Editing a minibinder against UPF0102 protein CVT95_12795

The binder covers a surface formed by the first helix of the target and the neighbouring strands near its C-terminus. That target is the UPF0102 protein CVT95_12795 from Bacteroidota, possibly just one domain of it.

Target sequence: MIHKQIIGKKGEQLAVDYLISNNYKICHKNWRKGKDEIDIIALEDDFIIFVEVKTRTSDFFGQPESFVNQRKQENMIRAANAYVEEKDIDKEVRFDIISIILSNNKTSLKHIKDAFNALS

Starting binder: QEEEEEEEEEAERVILKFYANNKGSGDGEFVFSLKEIKAALKFLKENGFPDEPFINFLRSFYSLQLEAEKAQ

Backbone model:
């Protein structure tokens, strides 16, 4: 397994453990429907939450932490709709980002709730 | 001895930051060094803290940073 793949998997695990520590219930990890994939699907109270995990090294001119391009948003919305239909979910839908940034001597994790929505 | 006092202060910072964010008063952001995470894990283990999900979160944080430092 190459180093970048190991970092990505550990970043996803960190996001899972963060969510559990904050009383989320994990429904699925790396859920796939066709070519679409959701990193984490979780429950909090009245929400079913679809989480994108972004793990990257520190950048001096990188994209904003909350950025998910429009095509990725559309793919996630399509996957979320499929999940909700397949599992017969009766909860409000929310899309979150967990941004993990690695520097030489620090790791940063930020949970961005309601980063985008399906209605726009 | 001086190092031990620094470790306890670092552990306290990590623990307080986590619980401030976990109680919904924070911004959902955690920025910790490997040294701080290690200090917190040592403190929690030695004092028998029962919050296993928090300990697992810190372990994952530590594991990710260790892997990142292997990337020469």
């Amino acid at each position: 397994m190459i180093h970048k793949q190991i970092i990505g998997k550990k970043g996803e695990q960190l996001a899972v453990d963060y969510l559990i520590s904050n009383n989320y219930k994990i429904c699925h990890k790396n859920w796939r429907k066709g070519k679409d994939e959701i990193d984490i699907i979780a429950l909090e109270d009245d929400f079913i939450i679809f989480v994108e995990v972004k793990t990257r090294t520190s950048d001096f001119f990188g994209q904003p932490e909350s950025f998910v391009n429009q095509r990725k948003q559309e793919n996630m919305i399509r996957a979320a709709n499929a999940y909700v239909e397949e599992k017969d979910i009766d909860k409000e839908v929310r899309f979150d980002i967990i941004s993990i940034i690695l520097s030489n001597n620090k790791t940063s994790l930020k949970h961005i709730k309601d980063a985008f929505n399906a209605l726009s | 001895q001086e190092e031990e006092e620094e470790e306890e202060e670092e552990a306290e910072r990590v623990i307080l930051k986590f619980y401030a964010n976990n109680k919904g008063s924070g911004d959902g952001e955690f920025v910790f060094s490997l040294k701080e995470i290690k200090a917190a894990l040592k403190f929690l283990k030695e004092n028998g803290f029962p919050d296993e999900p928090f300990i697992n979160f810190l372990r994952s944080f530590y594991s990710l940073q260790l892997e990142a430092e292997k990337a020469q």

Every structure and outcome here reflects a computer model's picture of the interface, not a laboratory measurement. Each mutant is made from and compared with the template, the best design so far. Edits are always in the binder.

1. Q: F61, in the binder's third helix, rests against target L14 and T107. What does F61I do to predicted target engagement?

A: Probably little, and the template stays. Isoleucine reaches the same residues, while some contacts come and go elsewhere. A branched hydrophobic side chain can apparently stand in for the ring.

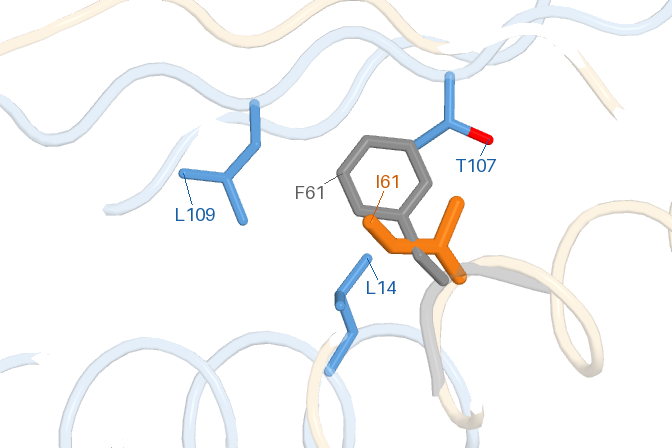
F61I beside target L14, T107 and L109, with the old side chain gray, the new one orange and target residues blue. In every panel, a dashed line is a polar contact in that particular model; the text follows the consensus of the predictions, so the two can differ.

2. Q: Binder strand residue E29 touches target K110 and lies near the like-charged target E65, while binder F61 meets target L14 and T107. Are E29N and F61Y tolerated together without loss of predicted affinity?

A: No, it falls sharply, and the model cannot place the binder reliably. Tyrosine may push a hydroxyl into a hydrophobic spot, but E29N could also be responsible.

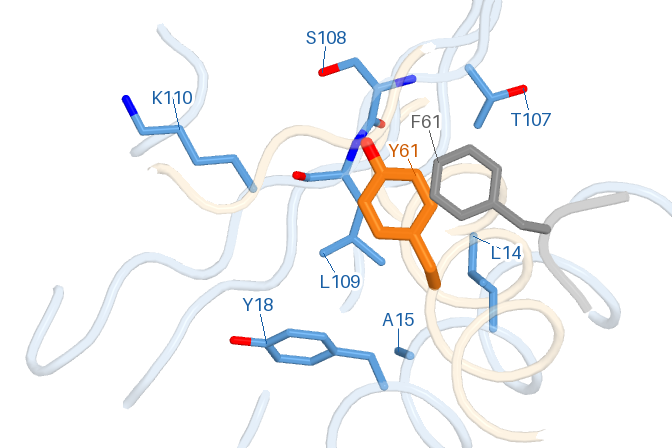
F61Y, overlaid on the template's pose, with target L14, Y18, T107 and L109.

3. Q: G28, in the loop before the binder's strand, forms a backbone hydrogen bond with target H111. Does G28P weaken or strengthen the modelled grip?

A: It strengthens it, and this mutant becomes the template. Proline keeps the bond and touches target K113. Binder D27 now lies against target H111 and I112 and hydrogen-bonds to the K113 backbone. Proline's restricted backbone probably steadies the loop in a useful shape.

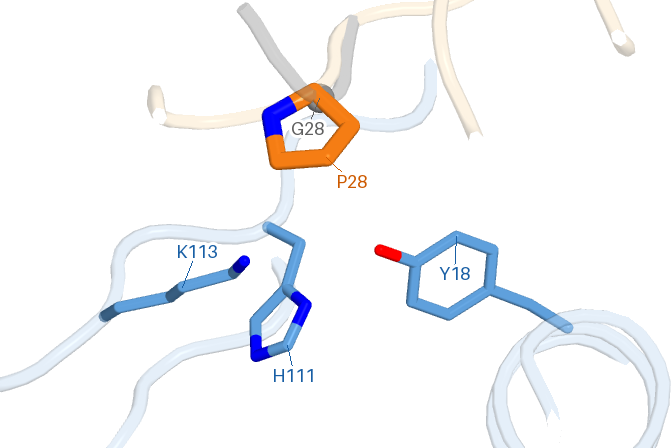
G28P with target Y18, H111 and K113.

4. Q: F30, on the binder's strand, leans on target Y18 and pairs its backbone with target L109. Is predicted binding lost with F30I?

A: Yes, it declines. Both interactions persist, so the contacts alone do not explain the drop. A flat aromatic ring may suit target Y18 better than a branched chain does.

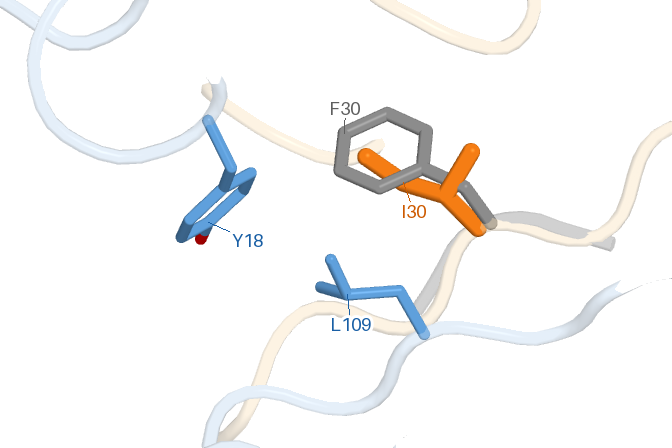
F30I with target Y18 and L109.

5. Q: Binder P28 bonds through its backbone to target H111 and touches K113, while binder loop residue S33 only grazes target N105 and K106. What is the expected consequence of P28D with S33V?

A: Probably far weaker engagement, with no dependable placement of the binder. Aspartate may unsettle the loop, or valine may distort the strand's other end; their effects cannot be separated.

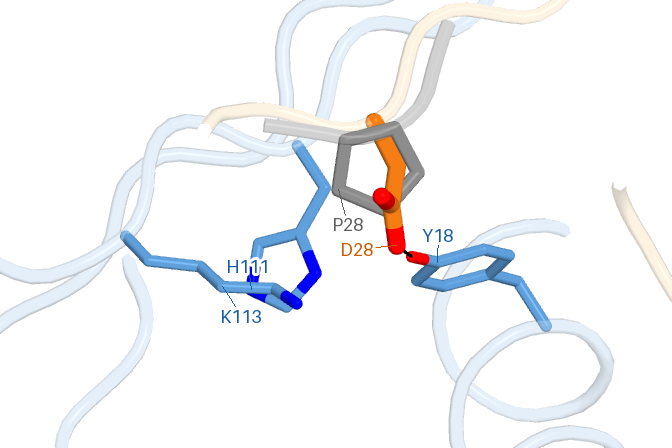
P28D with target Y18, H111 and K113.

6. Q: L16, in the binder's first helix, has no lasting target contact. Binder F30 meets target Y18 and L109, and Q65, in the third helix, hydrogen-bonds to target S103, N104 and T107. Does predicted affinity survive L16R, F30Y and Q65A?

A: Yes, it even improves, and all three enter the template. R16 stays off the target, Y30 keeps the old contacts, and A65 merely brushes target T107. No single edit can be credited, but the glutamine's hydrogen bonds appear dispensable in this combination.

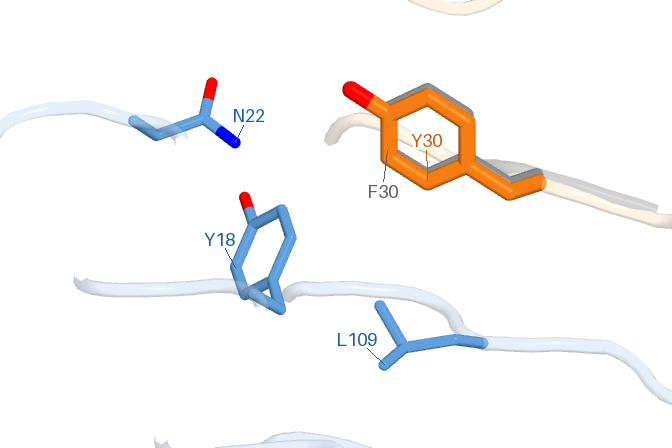
F30Y with target Y18, N22 and L109.

7. Q: Binder E29 touches target K110, and P53, early in the binder's third helix, sits against target I20 and S21. Do E29M and P53F loosen or tighten the modelled grip?

A: They loosen it greatly. Both new residues keep the same partners, so the contacts offer no explanation. Losing a negative charge near target K110, or a proline that helps start the helix, might matter.

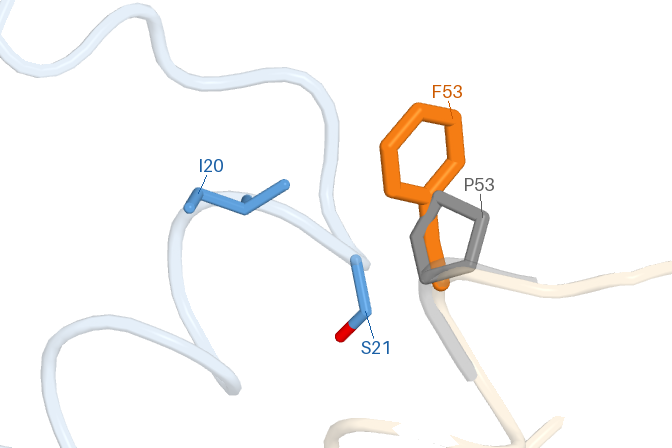
P53F with target I20 and S21.

8. Q: In the binder's third helix, F54 grazes target S21, F61 meets target L14, T107 and S108, and E67 lies along target H3, I6, I7 and K10. Is binding expected to be lost with F54S, F61Q and E67Q?

A: Yes, it declines steeply, and no reliable complex emerges. Polar replacements for the rings could disrupt hydrophobic packing, and E67Q removes a charge near target K10. Any of these could contribute.

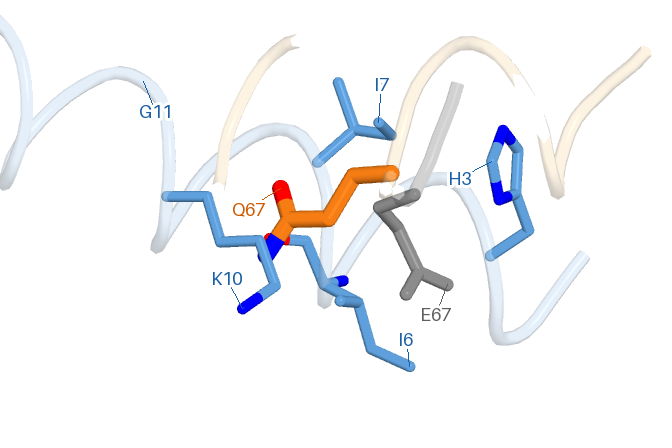
E67Q, overlaid on the template's pose, with target H3, I6, I7 and K10.

9. Q: Binder F57, in the third helix, nestles among target L14, D17 and Y18, and binder E67 runs along target H3, I6, I7 and K10. What do F57K and E67D mean for predicted engagement?

A: It is probably much weaker, and the binder's position becomes uncertain. Lysine brings charge to a largely hydrophobic patch, despite target D17 nearby, and aspartate shortens the reach of position 67. Neither is tested alone.

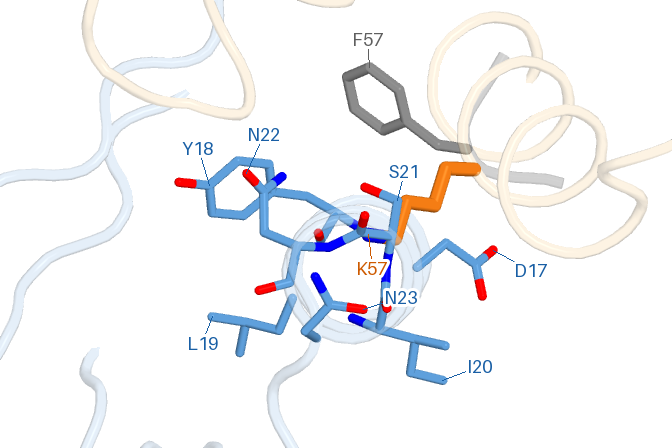
F57K, overlaid on the template's pose, with target D17, Y18 and S21.

10. Q: Binder F57 contacts target L14, D17 and Y18. Is F57W tolerated without loss of predicted affinity?

A: No, affinity is expected to drop. Tryptophan keeps those partners, but binder P53 leaves target I20, while binder P28 gains contact with target H111. The larger ring may nudge the helix out of its seat.

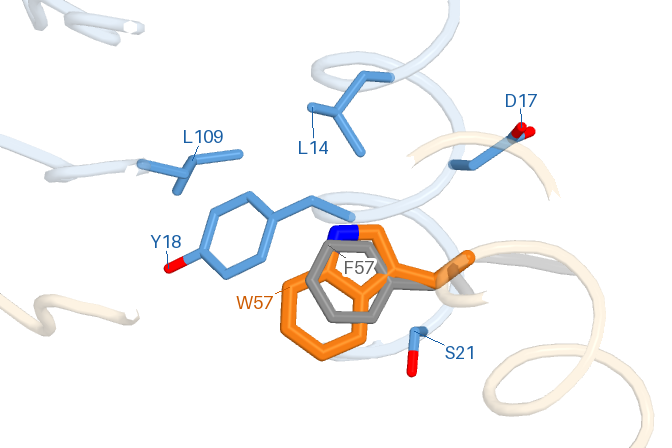
F57W with target L14, D17, Y18 and S21.

11. Q: Late in the binder's third helix, L64 touches target I7, K10 and L102, and A71 touches target H3. Do L64I and A71L weaken or strengthen the modelled grip?

A: Neither, it is essentially unchanged, and the template stays. Binder I64 and E67 lose target I7, while binder L71 adds target T57 and binder Q72 engages target N104. Gains and losses may cancel.

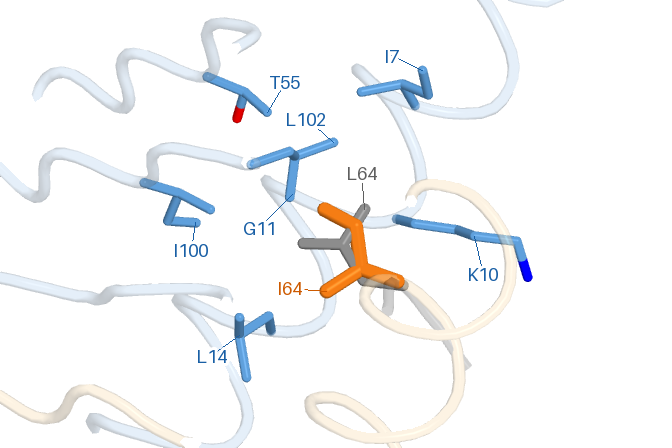
L64I with target I7, K10 and L102.

12. Q: Binder loop residue D27 touches target H111 and I112 and hydrogen-bonds to the K113 backbone, while binder S33 skims target N105 and K106. Is predicted binding lost with D27E and S33P?

A: Yes, it declines. E27 forms a salt bridge with target K110 and keeps I112, but gives up H111 and K113. P33 only brushes target N105. Shorter aspartate may fit better, though the proline could also be costly.

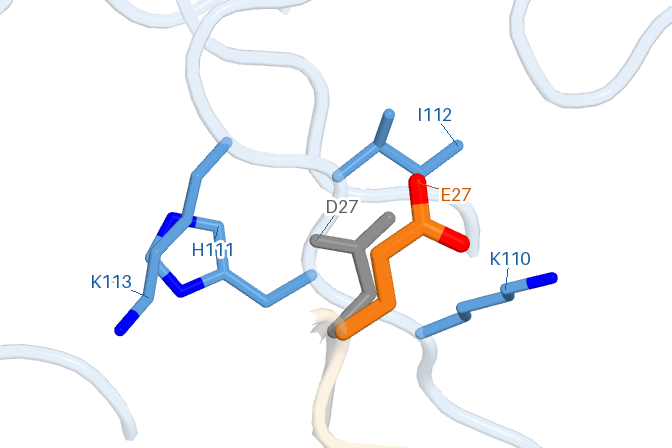
D27E with target K110, H111, I112 and K113.

13. Q: Binder F54 makes only glancing contact with target S21. What is the expected effect of F54H on engagement?

A: Probably none, so the template stands. Histidine hydrogen-bonds to the target S21 backbone and binder K23 gains a salt bridge with target D45, but binder F18 loses target S21. The new polar contacts seem to bring no net benefit.

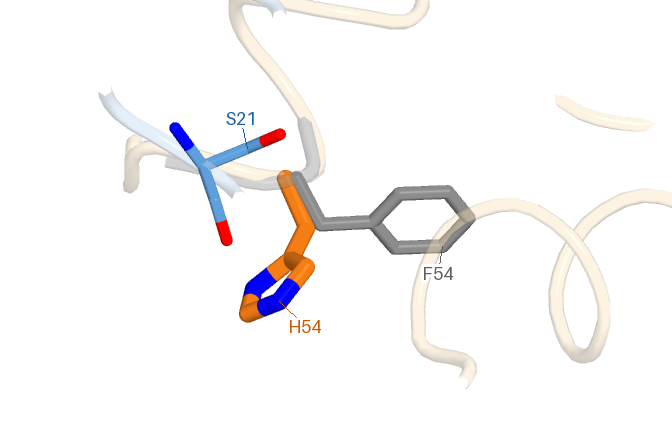
F54H with target S21.

14. Q: In the binder's first helix, E6 has no lasting target contact and N22 just brushes the target's own N22. Does predicted affinity withstand E6K and N22K?

A: Yes, it improves, and both join the template. K6 stays off the target, while K22 hydrogen-bonds to the target S21 backbone and lies against target N22. Binder P28 and Y30 also gain side-chain contact with target H111 and L109, respectively. Lysine's reach at 22 may help, but E6K could contribute through charge.

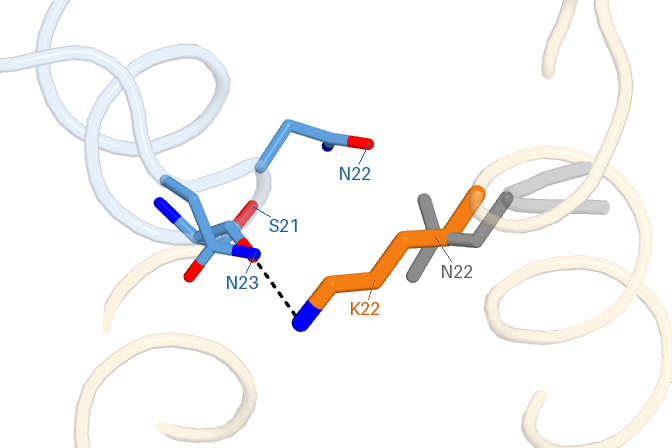
N22K with target S21, N22 and N23.

15. Q: F18, in the binder's first helix, rests on target S21, and L44, in its second, has no lasting target contact. Do F18Y and L44A slacken or tighten the modelled grip?

A: They slacken it. Y18 adds a hydrogen bond to the target S21 backbone, but binder P28 loses its packing against target H111 and binder P53 leaves target I20. The hydroxyl may shift the binder, or alanine may loosen its core.

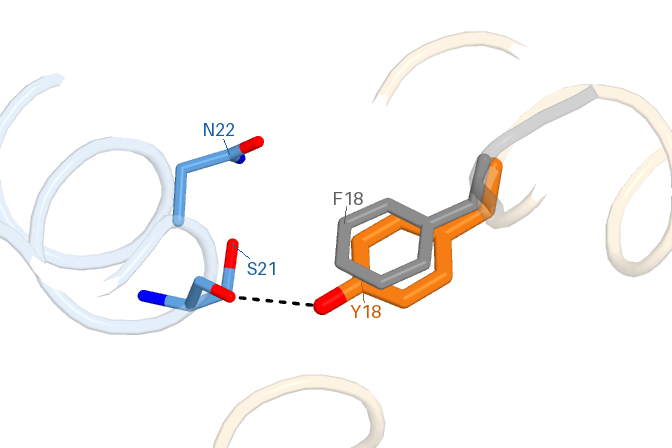
F18Y with target S21 and N22.

16. Q: Binder F32 pairs its backbone with target T107, and binder F61 meets target L14 and T107. Binder E67 hydrogen-bonds to target H3 and lies along I6, I7 and K10. Is predicted binding lost with F32L, F61G and E67T?

A: Yes, it falls heavily, and the model finds no trustworthy arrangement. All three side chains shrink, which could strip away packing, and glycine and threonine suit helices poorly.

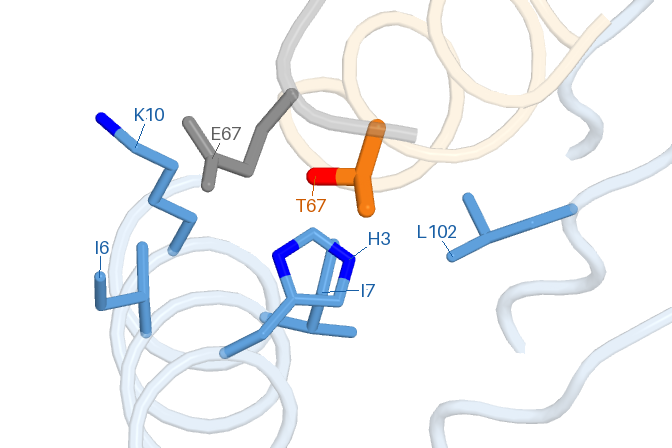
E67T, overlaid on the template's pose, with target H3, I6, I7 and K10.

17. Q: Binder F61 sits against target L14 and T107. What does F61G alone do to predicted engagement?

A: It probably weakens it greatly, leaving the binder without a reliable position. Glycine likely opens a cavity and destabilizes the helix. This edit alone could account for the previous mutant's result.

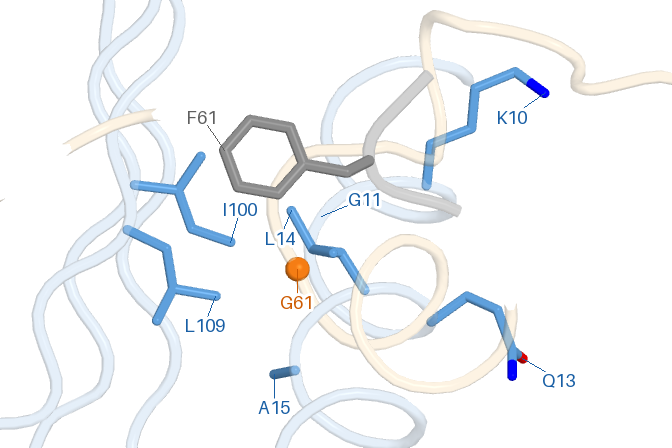
F61G, overlaid on the template's pose, with target L14, I100 and L109.

The best design is mutant 14, carrying E6K, L16R, N22K, G28P, F30Y and Q65A. It is predicted to bind far better than the start, with a confidently modelled interface.

Final binder: QEEEEKEEEEAERVIRKFYANKKGSGDPEYVFSLKEIKAALKFLKENGFPDEPFINFLRSFYSLALEAEKAQ

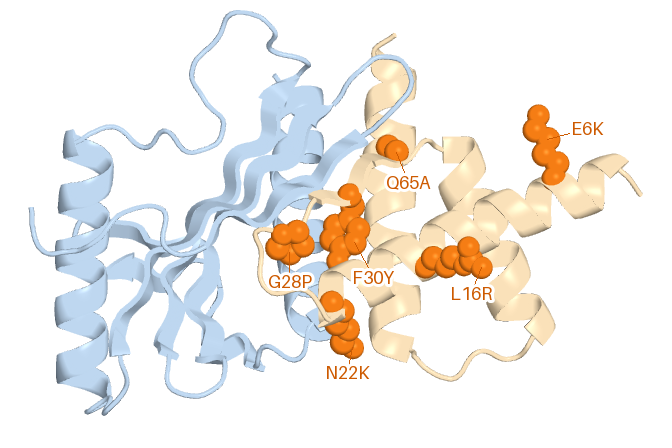
The final complex, with the target pale blue, the binder pale orange and side chains that differ from the start as orange spheres.

The predictions favor a binder that pairs a strand with target T107, L109 and H111 and lays a helix along the target's first helix. On the strand side, they favor proline at binder position 28 and an aromatic ring at 30, facing target Y18. On the helix, they favor phenylalanine over tryptophan at 57 and a sizeable hydrophobic residue, phenylalanine or isoleucine, at 61, both against target L14. Leucine or isoleucine serves at 64, near target L102.

Evidence from combined edits more tentatively favors keeping D27, E29, P53 and E67 in the binder, with lysine at 22 reaching target S21. The predictions argue against glycine at 61 and, less directly, against polar side chains at 57 or 61. An added hydrogen bond or salt bridge does not by itself promise better predicted binding, especially if existing packing is lost.